A minibinder for a viral HNH nuclease domain

An arginine sits on a loop of the target, offering a positive charge at its tip and a long stem to lean against. Nearby lies a helix bearing leucines and a cysteine. The target is an HNH nuclease domain-containing protein from a viral metagenome, possibly a single domain of it.

Target sequence: MCIHLYNMNKKIYLDKEKIQRKSVKHWDYKDFLLDKNNHIRIINQLFLGQPFNGDNTTKQELRNKINSYKQQDIKKGKNLNGLISYDELLEKIVISKLKCYYCRKNMLLLYENNREGEQWTLDRVDNNCGHNKENVVIACLKCNLERRCINNDKFLFTKQMRLIKKN

Starting binder, 74 residues: SFEIEMAIQLIQYLIEQLANAKTEEEREEIKRQLQIALIELRELMEQEGMSEEAKEILFELKLDIADVDDDIDY

This is the structural model for those sequences.
């Protein structure tokens, strides 16, 4: 009981500031932007250059996420010359129709919680390369994490069982 | 169940140890232990039926690992 609620409650307490900060987003037109039923319209209008209420906020959120991927590539020593541009990202998201590359479920373009499992992500196909246009697919966060954790778990589990027993 | 509770506590402890690790050798050892613990937790949950609640617990633990493991990014 305690660990079950603790995991959810302790993660919530550890993330209360994170969740609270995201829940207190000060976006103009927040209700419109967070309504998932608007997200296809929003990305299509951005791609076509059509103005709408909340377009500058949406652009900034997309640019912020690209910058986060840039910082990850810098930290890992990847070549930045091929880093996906804002216009290239828009094209990929439009073509994806906000459906995850792997599970085909609808993804959220905009979301309050940075841990939102339905958010879109750039999943690198070749881990030796950065977030380049040709090296990424658009996938939901759940699939991105599942892919990395599942493939490594079974292989490393076999190796680590022997090391743990020596300890 | 008790076994699932203990497996979750172990993972949470290892996440804290990874966040505080000072050397790359410490980080790699902790990462190996985390992967083993996550597999074991998943197997325990599958034995009891993989409920939607169990799936969310696994997802949140994977996120907690990704927050402290530089090799996992999103």
């Amino acid at each position: 009981m305690c660990i079950h609620l603790y995991n959810m409650n302790k993660k919530i307490y550890l993330d209360k500031e994170k969740i609270q900060r995201k829940s207190v987003k000060h976006w103009d037109y927040k209700d419109f932007l967070l309504d998932k039923n608007n997200h296809i319209r929003i990305i299509n209008q951005l791609f076509l250059g059509q103005p709408f209420n909340g377009d500058n906020t949406t652009k900034q959120e997309l640019r912020n996420k690209i910058n986060s991927y840039k910082q990850q590539d810098i930290k890992k020593g990847k070549n930045l010359n091929g880093l996906i541009s804002y216009d290239e990202l828009l094209e990929k998201i439009v073509i994806s129709k906000l459906k995850c590359y792997y599970c085909r479920k609808n993804m959220l373009l905009l979301y309050e919680n940075n841990r939102e499992g339905e958010q879109w992500t750039l999943d690198r196909v070749d881990n030796n390369c950065g977030h380049n246009k040709e090296n990424v697919v658009i996938a939901c966060l759940k699939c991105n994490l599942e892919r990395r954790c599942i493939n490594n778990d079974k292989f490393l589990f076999t190796k680590q069982m022997r090391l743990i027993k020596k300890n | 169940s008790f076994e699932i509770e203990m497996a979750i506590q172990l993972i949470q402890y290892l996440i804290e140890q990874l966040a505080n690790a000072k050397t790359e050798e410490e980080r790699e050892e902790i990462k190996r232990q985390l992967q083993i613990a996550l597999i074991e937790l998943r197997e325990l949950m599958e034995q009891e039926g993989m409920s939607e609640e169990a799936k969310e617990i696994l997802f949140e633990l994977k996120l907690d690992i990704a927050d402290v493991d530089d090799d996992i990014d999103y």

All structures and effects on binding here come from prediction, not from laboratory measurement.

That arginine is Arg115, and the binder's third helix initially meets it with Glu60, Leu63, Asp64 and Asp67. Each step mutates the binder and is compared with the incumbent, the best design so far.

What happens with methionine in place of Phe59 and tyrosine in place of Lys62, both on the third helix? The pair is predicted to be neutral and is not kept. Methionine retains the ring's contacts with the target's Gly117, Leu141 and Lys142 but loses Leu145. Tyrosine picks up that leucine and trades lysine's salt bridge to the target's Glu146 for a hydrogen bond, so gains may offset losses.

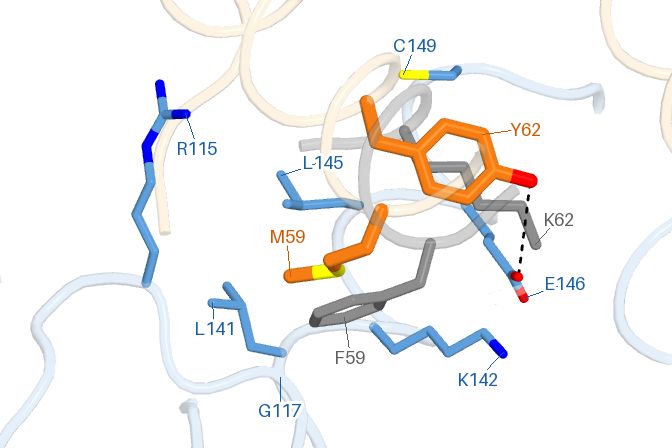
Methionine 59 and tyrosine 62 near the target's Leu141, Leu145 and Glu146, with old side chains gray, new ones orange and target residues blue. Throughout, dashed lines are the polar contacts of just the one model drawn; the text goes by what most predictions agree on, which may be fewer bonds.

What about valine in place of Glu5, on the first helix, and proline in place of Asp70, in the tail? The modelled interface is no better or worse. Position 5 has no steady contact either way. Proline gives up aspartate's salt bridge to the target's Lys75, and a backbone hydrogen bond moves from Lys76 to Lys75, suggesting an adaptable tail.

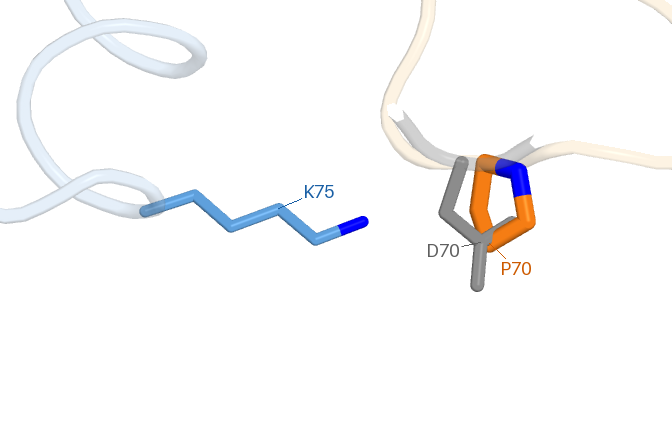
Proline 70 beside the target's Lys75, with the old binder overlaid.

How does the second helix take valine in place of Ile36 and isoleucine in place of Leu38? The prediction is about level. The old residues only graze the target's Gln160 and Cys149, respectively, and the new ones make no lasting contact, so there seems little to lose.

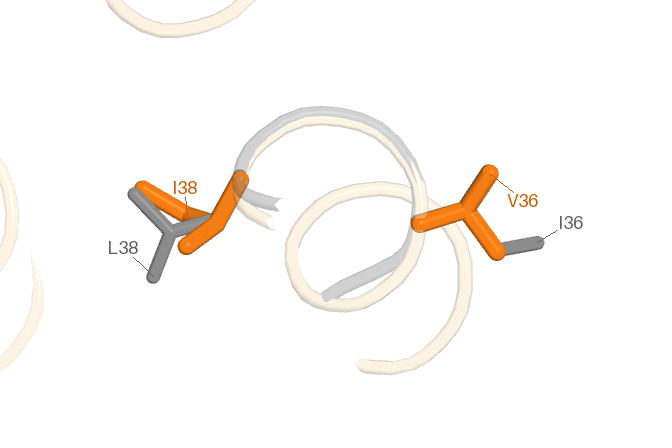
Valine 36 and isoleucine 38, with the old binder overlaid and no target residue close enough to draw.

What follows from leucine in place of Ile8 and glutamate in place of Leu63? The modelled interaction gets weaker, and the binder cannot be placed reliably. Ile8 has no steady contact, whereas Leu63 rests against the target's Arg115 and Leu145. Burying a charge there is the likelier cost, even beside an arginine.

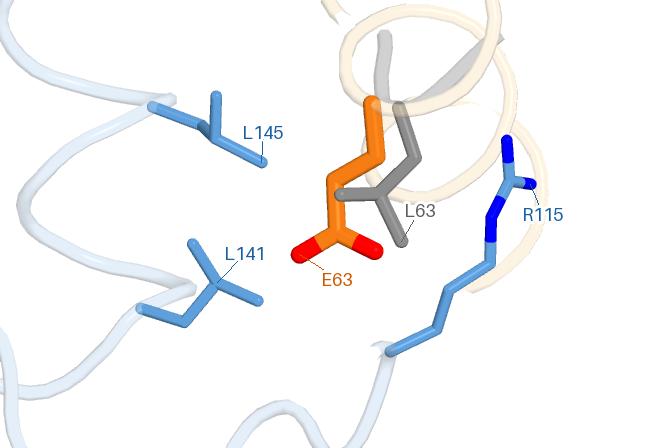
Glutamate 63 on the incumbent's pose, near the target's Arg115, Leu141 and Leu145.

How do aspartate in place of Glu53 and isoleucine in place of Phe59 fare? They come out behind in the prediction, with the pose uncertain. Glu53 has no regular partner. Isoleucine, branched near the backbone, may fit the target's Leu141 and Lys142 less well than phenylalanine or flexible methionine, though aspartate could also unsettle the helix.

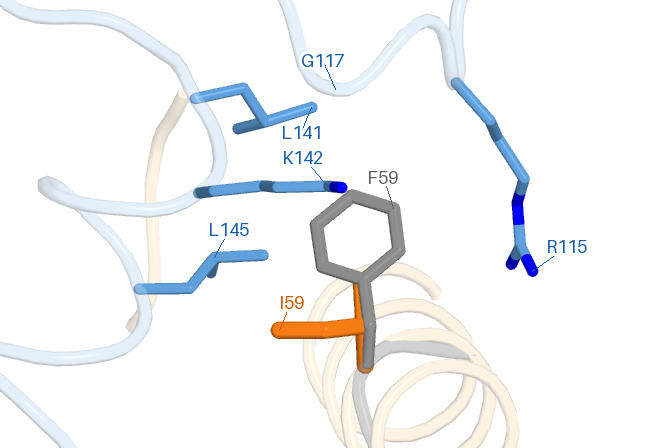
Isoleucine 59 on the incumbent's pose, near the target's Gly117, Leu141, Lys142 and Leu145.

What comes of glutamate in place of Arg32 and isoleucine in place of Leu44, on the second helix? The predicted effect is neutral. Position 32 loses contact with the target's Gln160, and position 44 has none to lose. Perhaps in compensation, the shifted binder's Glu56 and Asp73 form salt bridges with the target's Lys142 and Arg148, respectively.

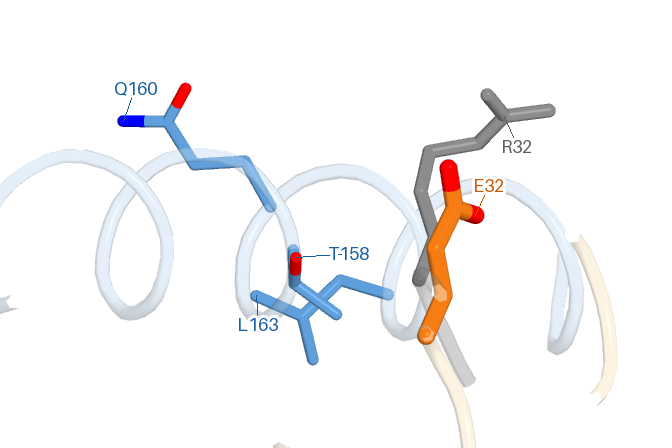
Glutamate 32 with the target's Thr158, Gln160 and Leu163.

And alanine in place of Ile8 with glycine in place of Lys62? The modelled interface deteriorates, leaving no dependable pose. Glycine has no side chain to meet the target's Glu146 and Cys149 as lysine does, and it tends to loosen helices. Shrinking Ile8 might also disturb the binder's fold.

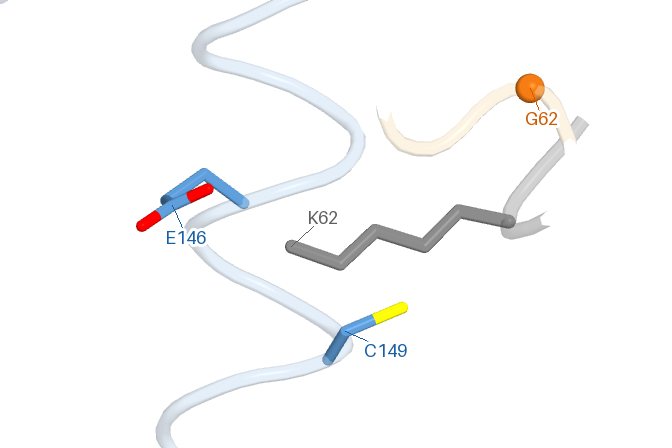
Glycine 62 on the incumbent's pose, near the target's Glu146 and Cys149.

What does methionine in place of Arg32 do alongside glycine in place of Ile36? The modelled interaction holds roughly steady. Both positions leave the target's Gln160, with methionine brushing Phe155 and glycine Leu156. This edge of the interface appears to contribute little.

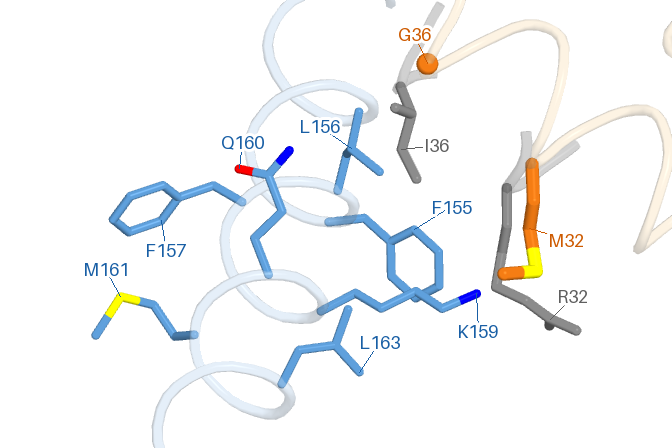
Methionine 32 and glycine 36 near the target's Phe155, Leu156 and Gln160.

Does anything change with alanine in place of Glu5 and aspartate in place of Glu60? Very little, in the prediction. Position 5 still lacks a steady partner. The shorter aspartate loses glutamate's salt bridge and only skims the target's Arg115, so that pairing looks dispensable.

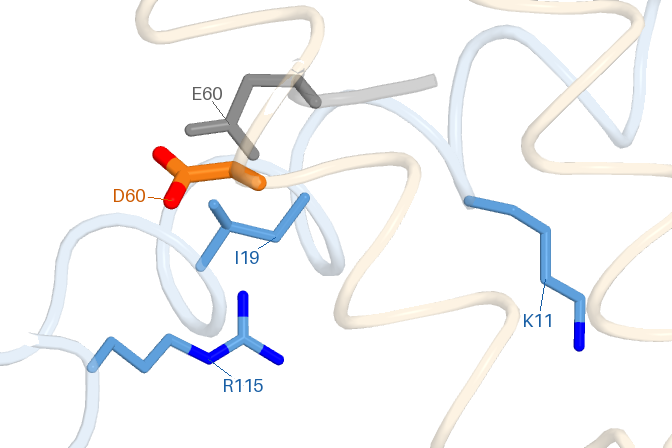
Aspartate 60 with the target's Lys11, Ile19 and Arg115.

What of tryptophan in place of Glu29 and valine in place of Ile36? These second-helix mutations are predicted to be neutral, and the starting design remains the incumbent. Tryptophan, like glutamate, finds no stable contact, and valine again loses the faint touch on the target's Gln160.

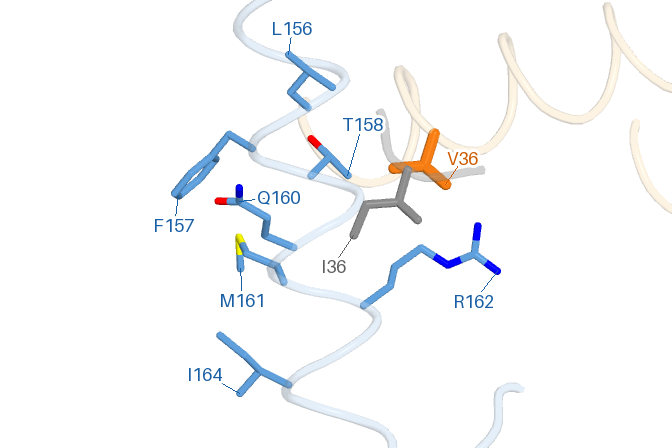
Valine 36 near the target's Leu156, Gln160 and Met161.

Where do leucine in place of Gln12 and asparagine in place of Asp64 lead? The modelled interface improves, and this variant becomes the incumbent. Glutamine has no steady contact, but leucine brings the first helix against the target's Ile3, a plausible hydrophobic gain. Uncharged asparagine surrenders the salt bridge to the target's Arg115, merely brushing it and Lys18. As the pose shifts, the binder's Glu60 loses its bridge too, while its Ile39 reaches the target's Ile150. Neither mutation can be credited alone.

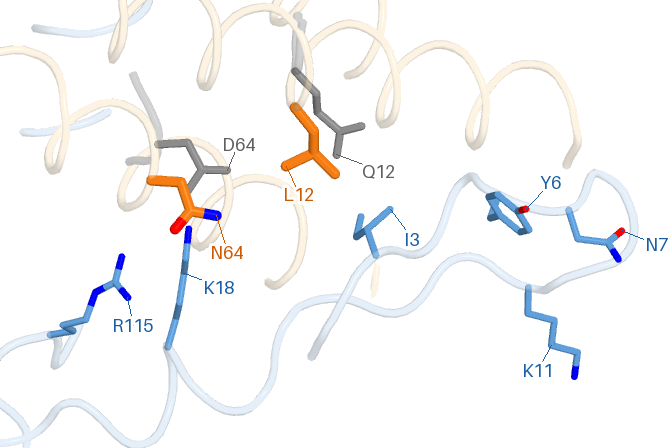
Leucine 12 and asparagine 64 with the target's Ile3, Lys18 and Arg115.

What is the effect of tryptophan in place of Glu5 and phenylalanine in place of Tyr74? The pair is predicted to be deleterious, with no trustworthy pose. Glu5 has no steady contact, and Tyr74, ending the tail, lies against the target's Leu141. Phenylalanine keeps the ring, so the contacts do not explain the loss; the missing hydroxyl or tryptophan's bulk could matter.

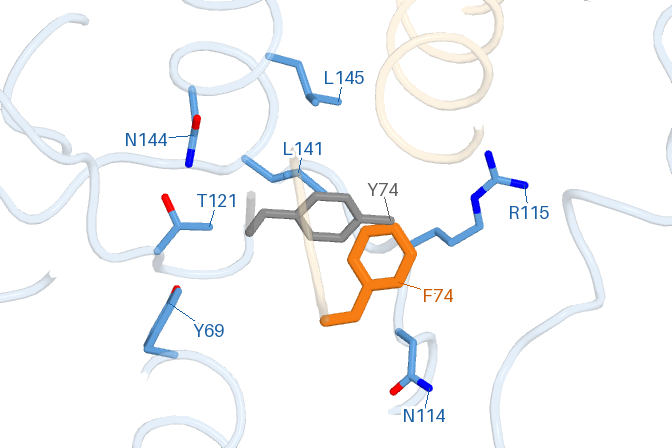
Phenylalanine 74 on the incumbent's pose, near the target's Tyr69, Leu141 and Leu145.

How about lysine in place of Leu38 and alanine in place of Glu60? The variant comes out behind in the prediction, its placement unresolved. Leu38 now sits against the target's Cys149, where a charge may be unwelcome. Glu60 only grazes the target's Leu14 and Ile19, making it the less obvious cause.

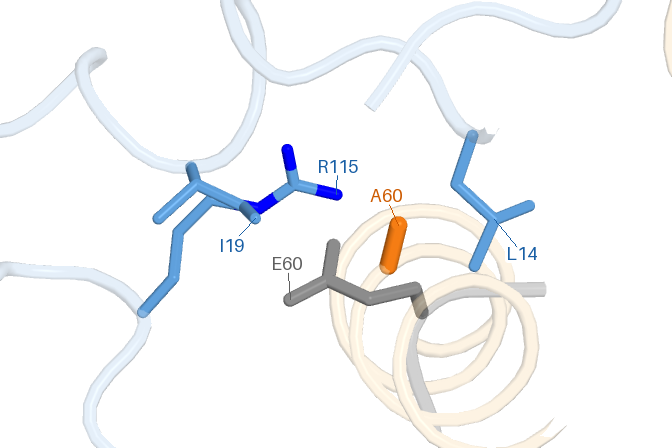
Alanine 60 on the incumbent's pose, near the target's Leu14, Ile19 and Arg115.

What results from glutamate in place of Leu63 and glutamine in place of Asn64? The modelled interaction gets much weaker, and no convincing pose emerges. Asn64 makes only glancing contacts, but Leu63 nestles against the target's Leu145 and Arg115, also hydrogen bonding to the latter through the backbone. Both variants with glutamate here fall behind, suggesting a need for nonpolar packing.

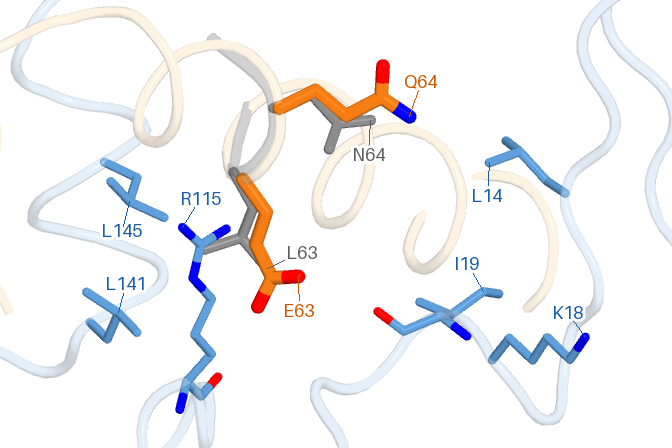
Glutamate 63 and glutamine 64 near the target's Lys18, Arg115 and Leu145.

What happens with valine in place of Ile57 and threonine in place of Lys62? The modelled interface improves greatly, and both are kept. Valine meets the target's Tyr6, where isoleucine has no steady contact. Threonine drops lysine's contact with the target's Glu146 but keeps Leu145 and Cys149. The binder's Glu56 gains a salt bridge to the target's Lys142, while its Asp70 lets go of Lys75 and Lys76. Smaller side chains may let the helix settle closer, though their separate effects are unknown.

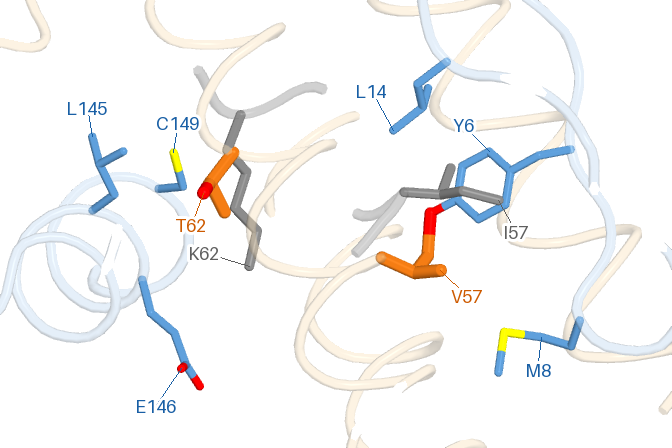
Valine 57 and threonine 62 with the target's Tyr6, Leu145 and Cys149.

This is the best design, carrying Leu12, Val57, Thr62 and Asn64. It comes out far ahead of the start in the prediction, with a confidently modelled interface.

Final sequence: SFEIEMAIQLILYLIEQLANAKTEEEREEIKRQLQIALIELRELMEQEGMSEEAKEVLFELTLNIADVDDDIDY

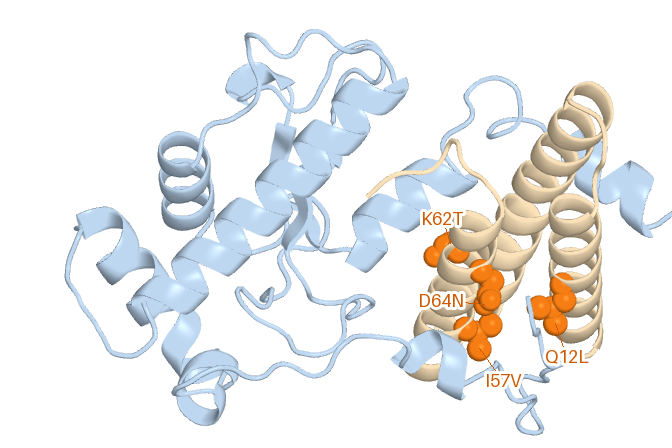
The final complex, target pale blue and binder pale orange, with mutated side chains as orange spheres.

The predictions favor a largely nonpolar center, with the binder's Phe59, Leu63, compact Thr62 and aromatic Tyr74 around the target's Leu141 and Leu145. The binder's Leu38, Ile39 and Ile65 extend it over the target's Cys149 and Ile150, while hydrophobic Ile8, Leu12 and Val57 cover the target's Ile3, Leu5 and Tyr6.

Around this, the models pair the binder's acids with the target's bases: Asp67 with Arg115 and Lys18, Glu56 with Lys142, Glu60 with Lys16, and Asp73 with Lys76 and Arg124. Position 64 needs no charge. Bearing in mind that every mutation comes with a partner, the predictions argue against glutamate at 63, lysine at 38, isoleucine at 59 and glycine at 62, and favor leaving Tyr74 intact.